# Shaping a minibinder against a fatty acid metabolism regulator

The starting design is a 73-residue minibinder that rests its first and third helices on a mostly helical surface of the fatty acid metabolism regulator protein from Paracoccus albicereus.

Target sequence: MGYDAASVNDIAREAGVSKGTIYVYFSSKEDLFEELMDEVRESLFRELEAELERPGTLKDRLLRYATVLATRLCSDRVIRAHRVIIGVTERMPEIGARFYDRGATRGTRLLVGFLEPEVAAGRLTIPDIPLAASQFFELCMVGLFRPRLLGHMPAPPTEAEVARIVSAGVDMFLCRYSAPVGR

Starting design: GQEEIKKYIIEVLDLIKQMLSEKFYEKIKKLGIKLINGDEPITKKQLDKLMKAVRQEFRKSQDEEDFLNKQKQ

Modelled complex:
Amino acid sequence: MGYDAASVNDIAREAGVSKGTIYVYFSSKEDLFEELMDEVRESLFRELEAELERPGTLKDRLLRYATVLATRLCSDRVIRAHRVIIGVTERMPEIGARFYDRGATRGTRLLVGFLEPEVAAGRLTIPDIPLAASQFFELCMVGLFRPRLLGHMPAPPTEAEVARIVSAGVDMFLCRYSAPVGR
Amino acid sequence: GQEEIKKYIIEVLDLIKQMLSEKFYEKIKKLGIKLINGDEPITKKQLDKLMKAVRQEFRKSQDEEDFLNKQKQ
């Protein structure tokens, strides 16, 4: 395992842990993976938050959010990360669960926070807001993420492809959840 | 020991190969293979240098992708 023996002993002594334990916490490739992905995730969520905060109609804000989401989730970086995680999930399910929590769960939570005021204002009627947020997430990626993930689509989708899927997804979501105005 | 260090470097190279395009991976690959094939014991300083290169190439790859995405939007 790991490092120069003197260096490892010094680190373990300072942290009050055994040499074997320090390697598990400090040096694992899984920890490196998560460290590298932290910056990717923070960049994504900063952009998603900015698009939801930018002025516009409800539809405009959902379209901007979904466009960023679909574009970034289908990027080479994010697709490669998902392939890595899928490859280890059976052996190391906690790693997969953590990756999901830091990505999809966080993204759904952001959207819930956006939807709640719209429901409170009566612009949307949503009995189960977390479920609706998850449905929206999936609608925005239909025909894009899974083909990218499995190599059927070898390069990121074009702007036009994203726009087509996102527009249809937003329309479907609003058809279901916009408050009734008339019949 | 040294076999454990070499095994760790191999695992890091495998991870980075999956996460980076060939352009960015090749630099890290050269550094890692040089350490694995060397006759001298791998030091903490050498391993730290490899890990610094890993973080740097990952950042460069991310910056390139972010630049290209902004030009399309």

On binder helix 1, Val12, Leu15 and Met19 cover a hydrophobic patch that includes target Leu32, Phe33, Met37 and Val84. On binder helix 3, Phe58 lies against target Leu36, Val40 and Arg77. The binder's Arg55 and Arg59 pair with target Glu35 and Glu39, while its Ser61, Gln62 and Glu65 hydrogen-bond to target Arg77.

All structures and effects here come from comparing computed models, not from measurement. Each design is built on the best one so far, the incumbent, and edits always refer to the binder.

## Design 1: L47Y

Binder Leu47, on helix 3, has no steady contact with the target. Engineered into the incumbent, L47Y is predicted to loosen binding. The tyrosine reaches target Tyr25 and Phe26, but the binder shifts and its Tyr8 stops packing against target Ser27. The aromatic contacts may not repay that rearrangement.

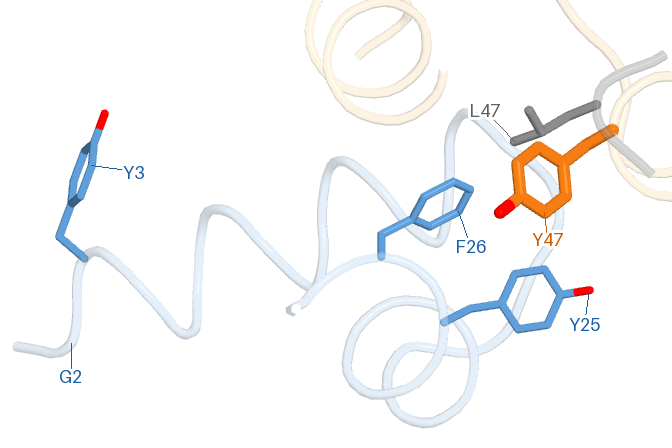
L47Y near target Tyr25 and Phe26, with the old side chain gray, the new one orange and target residues blue. The close-ups each come from a single predicted structure, whose polar contacts are dashed; only those that persist from model to model count as bonds in the text.

## Design 2: L15A+M19I+R55Q+Q62N

Binder Leu15 and Met19 share target Phe33, while binder Arg55 and Gln62 hold target Glu35 and Arg77. Swapping in these edits is expected to leave a much weaker binder. No reliable placement emerges. Losing hydrophobic bulk and a salt bridge together is a plausible cause.

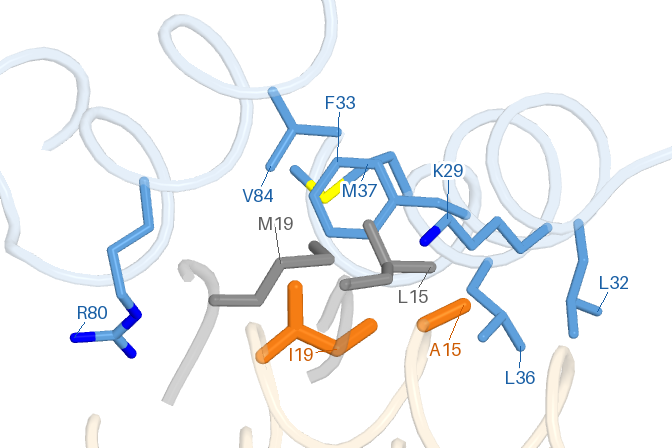
M19I and L15A among target Leu32, Phe33, Met37 and Val84.

## Design 3: E4V+I5V+L15I+F58M

Binder Glu4 and Ile5 have no steady partners, whereas Leu15 and Phe58 cover hydrophobic surface around target Phe33 and Leu36. The variant is predicted to bind far less strongly. Its contacts are uncertain, but isoleucine and methionine preserve hydrophobicity, so side-chain shape may matter too.

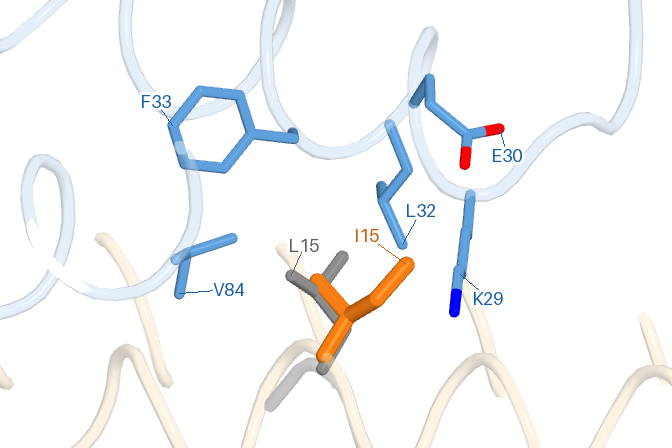
L15I laid onto the incumbent's pose, beside target Lys29, Leu32 and Phe33.

## Design 4: E4D

Binder Glu4, early in helix 1, makes no lasting contact. E4D, compared with the incumbent, is predicted to preserve affinity, and is not kept. The pose moves and the aspartate meets target Ile11, a pairing of acid and hydrocarbon that probably offers little.

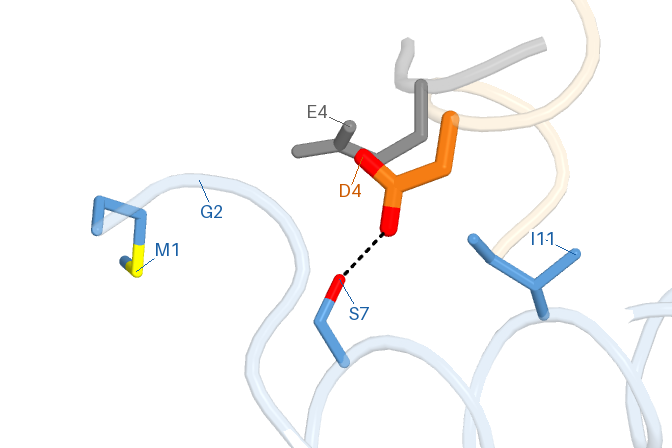
E4D near target Ser7 and Ile11.

## Design 5: E4G+E11I+R55V+Q62Y

Binder Glu4 is free and Glu11 grazes target Lys29; binder Arg55 and Gln62 engage target Glu35 and Arg77. Built into the incumbent, these edits greatly loosen predicted binding. The model finds no convincing arrangement. The missing arginine charge may contribute, as may the poor helix-forming tendency of glycine and valine.

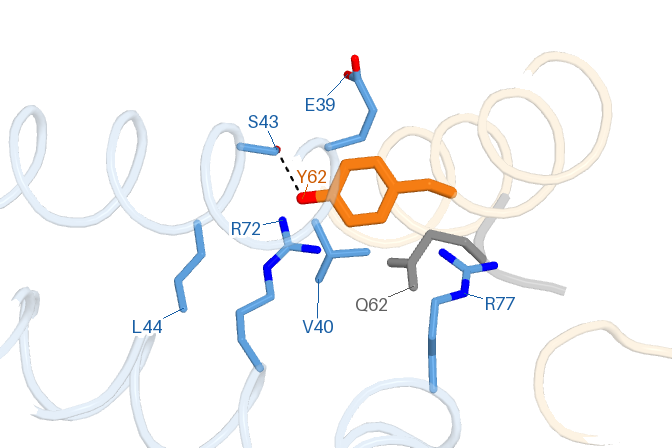
Q62Y near target Glu39, Val40 and Arg77.

## Design 6: I5Q+M19R+S21E+L47I

Binder Met19 sits against target Phe33 and Met37, and the binder's loop residue Ser21 brushes target Arg80. Binder Ile5 and Leu47 lack steady contacts. These swaps are expected to weaken the binder severely. No trustworthy pose results, perhaps because the new arginine brings charge to a hydrophobic patch bordered by target arginines.

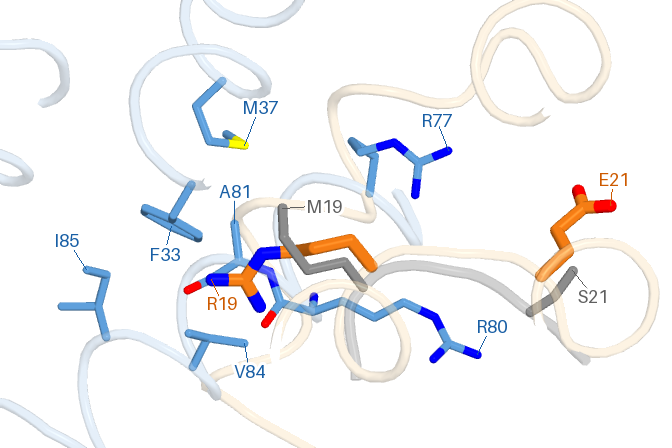
M19R and S21E laid onto the incumbent's pose, near target Phe33, Met37 and Arg80.

## Design 7: K44H

Binder Lys44, on helix 3, has no regular partner. The K44H variant is predicted to bind about as strongly, so the incumbent stays. In a shifted pose the histidine leans on target Tyr25, a contact that seems to bring no net benefit.

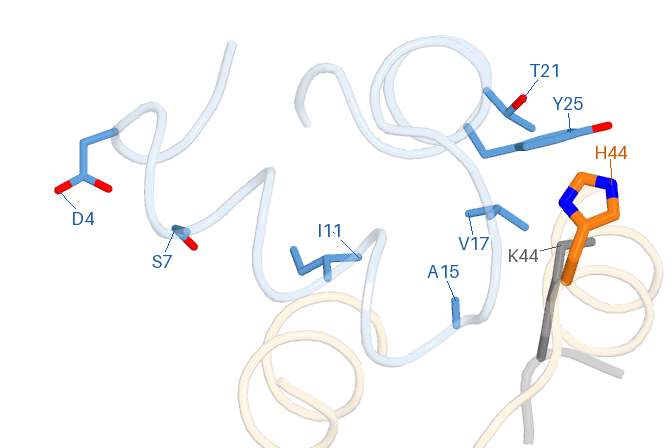
K44H near target Thr21 and Tyr25.

## Design 8: Q62N

Binder Gln62, on helix 3, hydrogen-bonds to target Arg77. Q62N, compared with the incumbent, is predicted to enhance affinity, and is carried forward. Asparagine keeps the bond with a side chain one carbon shorter, and the pose adjusts. The shorter reach may let the helix seat more favorably. Notice that Design 2 contains this same edit: a group can conceal a useful member.

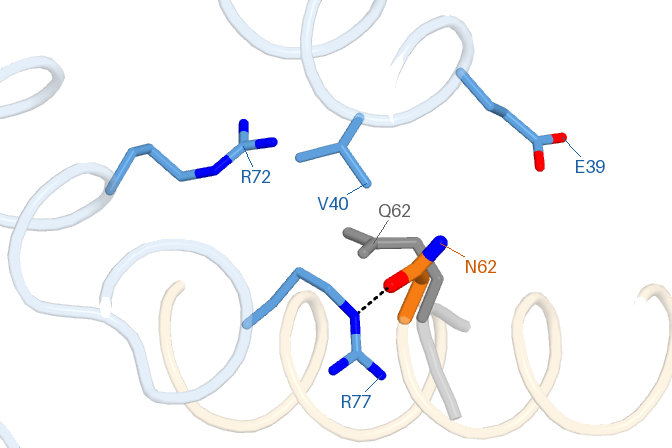
Q62N beside target Val40 and Arg77.

## Design 9: S21L+M51R+R59S+Q73F

Binder Met51 rests on target Leu32, and binder Arg59 pairs with target Glu39. The binder's Ser21 and Gln73 only skim target Arg80 and Glu159. Engineered into the incumbent, the set is predicted to loosen binding sharply. Its placement is unresolved; putting charge against a leucine while removing a salt bridge could explain the loss.

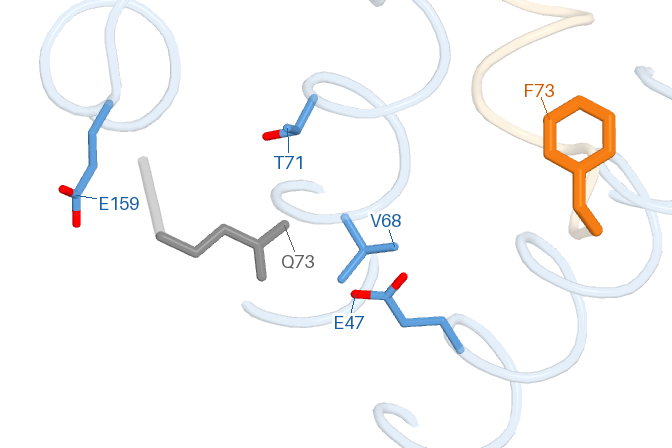
Q73F laid onto the incumbent's pose, near target Thr71 and Glu159.

## Design 10: L47F

In the present incumbent, binder Leu47 contacts target Phe26. Swapping in L47F is expected to leave a roughly equal binder, and the edit is not adopted. The phenylalanine finds no steady partner, and binder Leu15 loses target Leu32, suggesting that both contacts are dispensable.

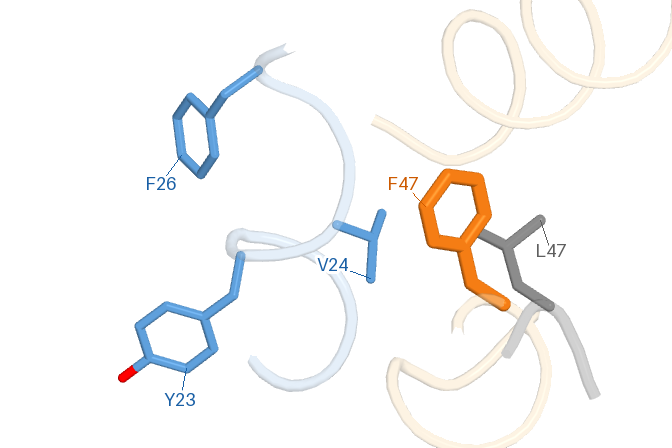
L47F near target Tyr23, Val24 and Phe26.

## Design 11: Y8P+I16L+S61Y+Q73H

Binder Tyr8 lies on target Phe26 and Ser27, and binder Ser61 bonds to target Arg77. The binder's Ile16 and Gln73 graze target Leu36 and Glu159. In the model, this variant binds less strongly.

The pose changes, with the proline against target Ile22 and Tyr23 and the new tyrosine bonding to target Asp76 and the Arg77 backbone. Binder Met19 and Phe58 both lose contact with that arginine. Proline may distort helix 1, though its effect is not isolated.

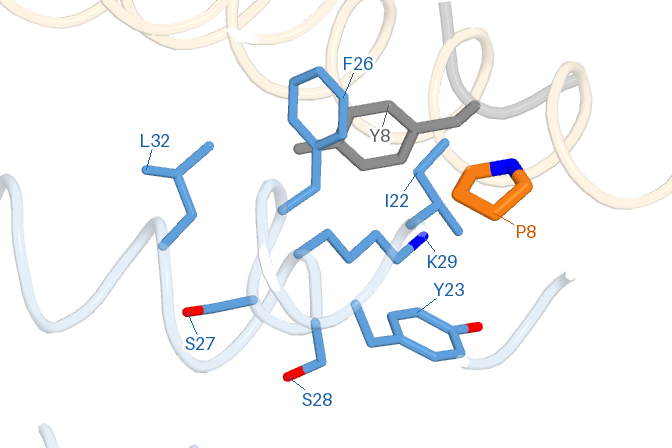
Y8P near target Ile22, Tyr23, Phe26 and Ser27.

## Design 12: Y8F+V54S+E65Q+K72R

Binder Tyr8 contacts target Phe26 and Ser27, while binder Glu65 bonds to target Ser75 and the backbone of Asp76 and Arg77. Binder Val54 and Lys72 lightly touch target Leu36 and Glu159. Relative to the incumbent, the combination is predicted to reduce affinity greatly. Without a dependable structure, we can only suspect the neutralized glutamate or the polar serine beside a leucine.

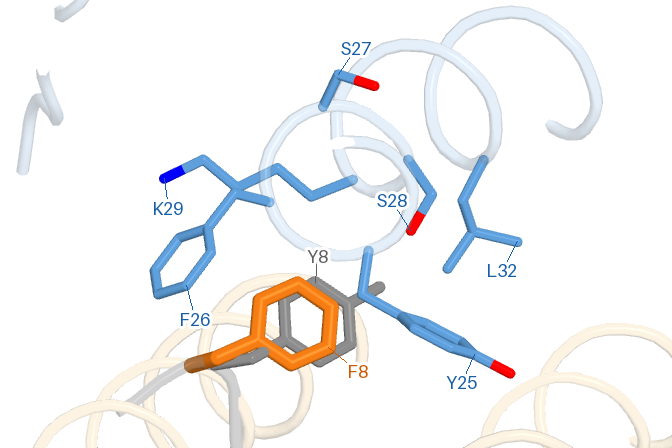
Y8F beside target Phe26 and Ser27.

## Design 13: L15F

Binder Leu15, on helix 1, nestles against target Lys29, Leu32 and Phe33. Introduced into the incumbent, L15F is predicted to loosen binding drastically. The ring contacts target Leu32, Phe33 and Val84, but binder Tyr8 loses target Phe26 and binder Val12 loses target Leu32. This single edit suggests a site fitted to leucine, where a different shape unseats the neighbors.

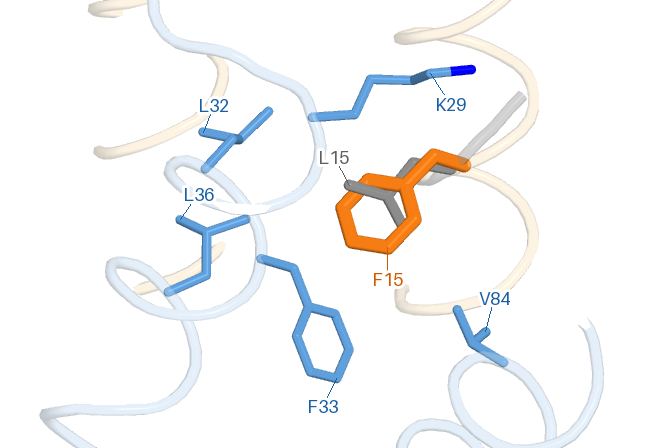
L15F among target Leu32, Phe33 and Val84.

## Design 14: Q18K+M19L+I33E+K72R

Binder Gln18 contacts target Arg80 and Val84. Binder Met19 touches target Phe33, Met37, Ala81 and Val84, and its backbone bonds to target Arg77. Binder Ile33, on helix 2, has no steady contact, and binder Lys72 grazes target Glu159. Swapping in these edits is expected to give a stronger binder, which becomes the incumbent.

The lysine keeps the glutamine's contacts, the leucine settles on target Phe33 and Ala81, and binder Phe58 gains target Met37. The glutamate stays free and the arginine remains peripheral. Leucine may make room for that phenylalanine, but no single edit can take the credit.

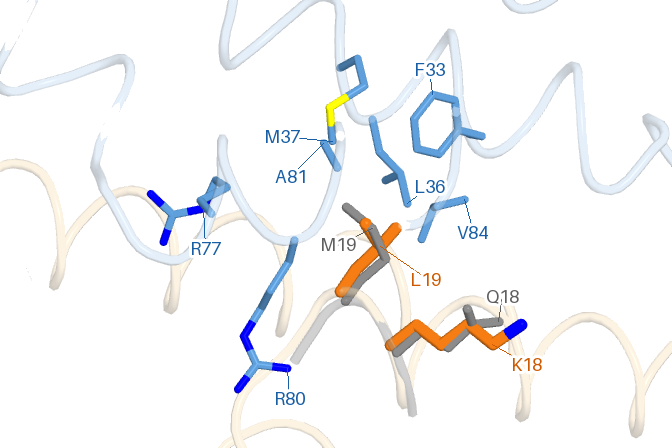
M19L and Q18K near target Phe33, Arg80, Ala81 and Val84.

## Design 15: E4P+L15Y+E65N+R72V

Binder Leu15 rests on target Lys29 and Phe33, and binder Glu65 bonds along target Ser75 to Arg77. The binder's Glu4 brushes target Ile11, and its Arg72 brushes target Pro156 and Glu159. The variant is computed to bind far less strongly.

The tyrosine bonds to target Glu30 but leaves Phe33, and the asparagine scarcely reaches target Arg77. Those losses apparently outweigh the valine's contact with target Glu159 and a new salt bridge from binder Glu11 to target Lys29.

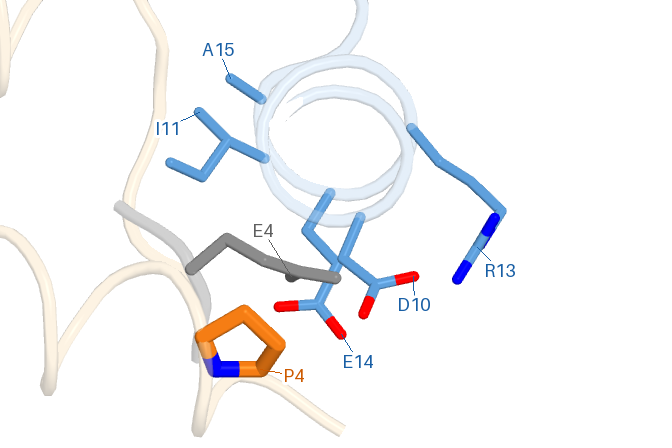
E4P near target Ile11 and Glu14.

## Design 16: K44E+R55L+E65D+Q73D

Binder Lys44 now touches target Tyr25, and binder Arg55 pairs with target Glu35. The binder's Glu65 holds target Ser75 to Arg77, and its Gln73 skims target Glu159. Against the incumbent, these edits are predicted to reduce affinity.

The binder shifts, and the leucine takes over target Tyr25, with no bridge to Glu35. Binder Asp65 keeps a hydrogen bond only to the target's Arg77 backbone, and binder Asp73 approaches the like charge of target Glu159. Poorer polar pairing is a likely cause.

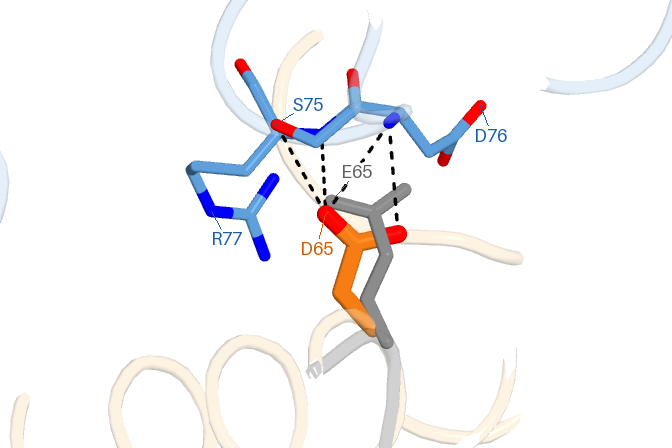
E65D, with the old binder laid onto the new pose, beside target Ser75, Asp76 and Arg77.

## Design 17: Y8Q+K44R+R55E+F58Y

Binder Tyr8, Lys44 and Arg55 meet target Phe26, Tyr25 and Glu35 respectively, while binder Phe58 covers target Leu36, Met37, Val40 and Arg77. Engineered into the incumbent, the edits are predicted to loosen binding severely. No credible pose appears. Repulsion between the new glutamate and target Glu35 is a reasonable suspect.

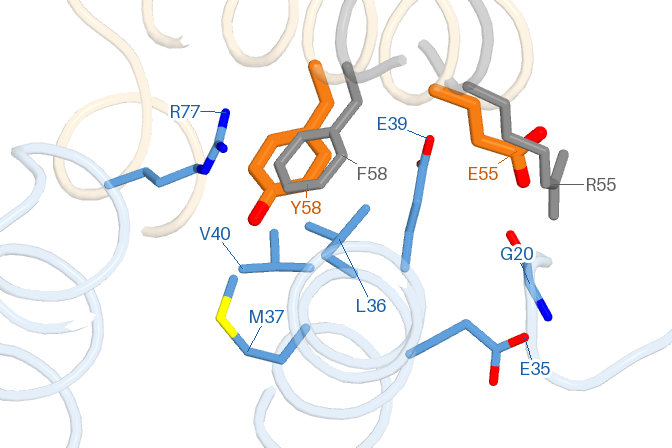
F58Y and R55E near target Glu35, Leu36 and Val40.

## Design 18: Y8F+L20V+F58Y+Q73S

Binder Tyr8 touches target Phe26 and bonds to the Ser27 backbone, and binder Phe58 occupies the patch around target Leu36. Binder Leu20 and Gln73, both in loops, graze target Arg80 and Glu159. These swaps are expected to leave an about equally good binder, and are not kept.

In the shifted pose, the new rings still meet target Phe26, Leu36 and Val40, and the valine backbone bonds to target Arg80. Target Arg77 loses its bonds to the side chains of binder Ser61 and Asn62, but gains the latter's backbone and a salt bridge with binder Asp66. The exchanges seem to balance. They also suggest that Y8F and F58Y alone do not explain Designs 12 and 17.

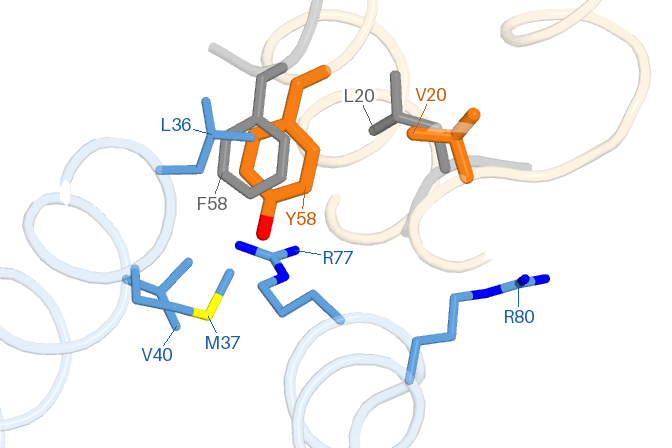
F58Y and L20V near target Leu36, Val40, Arg77 and Arg80.

## What this target wants from a binder

The best overall is Design 14, carrying Q18K+M19L+I33E+Q62N+K72R. It is predicted to bind far better than the starting design, with a confidently modelled interface.

Final sequence: GQEEIKKYIIEVLDLIKKLLSEKFYEKIKKLGEKLINGDEPITKKQLDKLMKAVRQEFRKSNDEEDFLNKQRQ

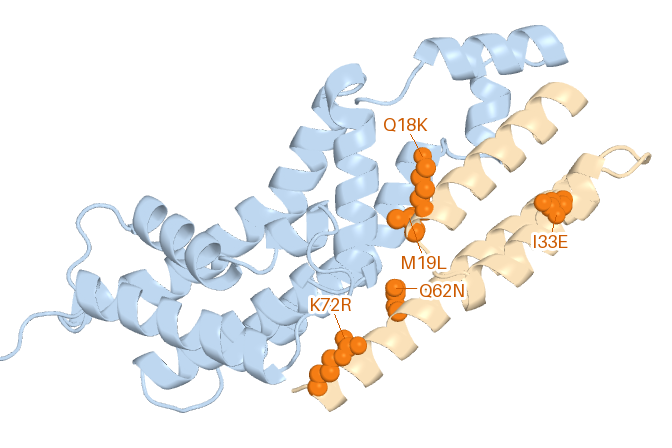
The final complex, with the target pale blue, the binder pale orange and side chains that differ from the start as orange spheres.

The predictions favor a closely fitted hydrophobic center. Binder Leu15 and Leu19 cover target Phe33, binder Val12 and Met51 cover target Leu32, and an aromatic ring at binder position 58 covers target Leu36 and Val40. The case for leucine at 15 is clearest, because phenylalanine alone causes a large predicted loss.

Around that center, they favor matched polar groups: binder arginines at 55 and 59 for target Glu35 and Glu39, asparagine over glutamine at 62 for target Arg77, and glutamate at 65 for target Ser75 and the adjoining backbone. Of these, only position 62 is tested alone. Binder positions 4 and 44 look more permissive, and position 8 appears to accept tyrosine or phenylalanine.

The models argue against reshaping binder Leu15 or placing tyrosine at 47. More tentatively, from grouped edits, they disfavor charge at 19 or 51, proline within helix 1, and giving up the binder's Arg55 or Glu65.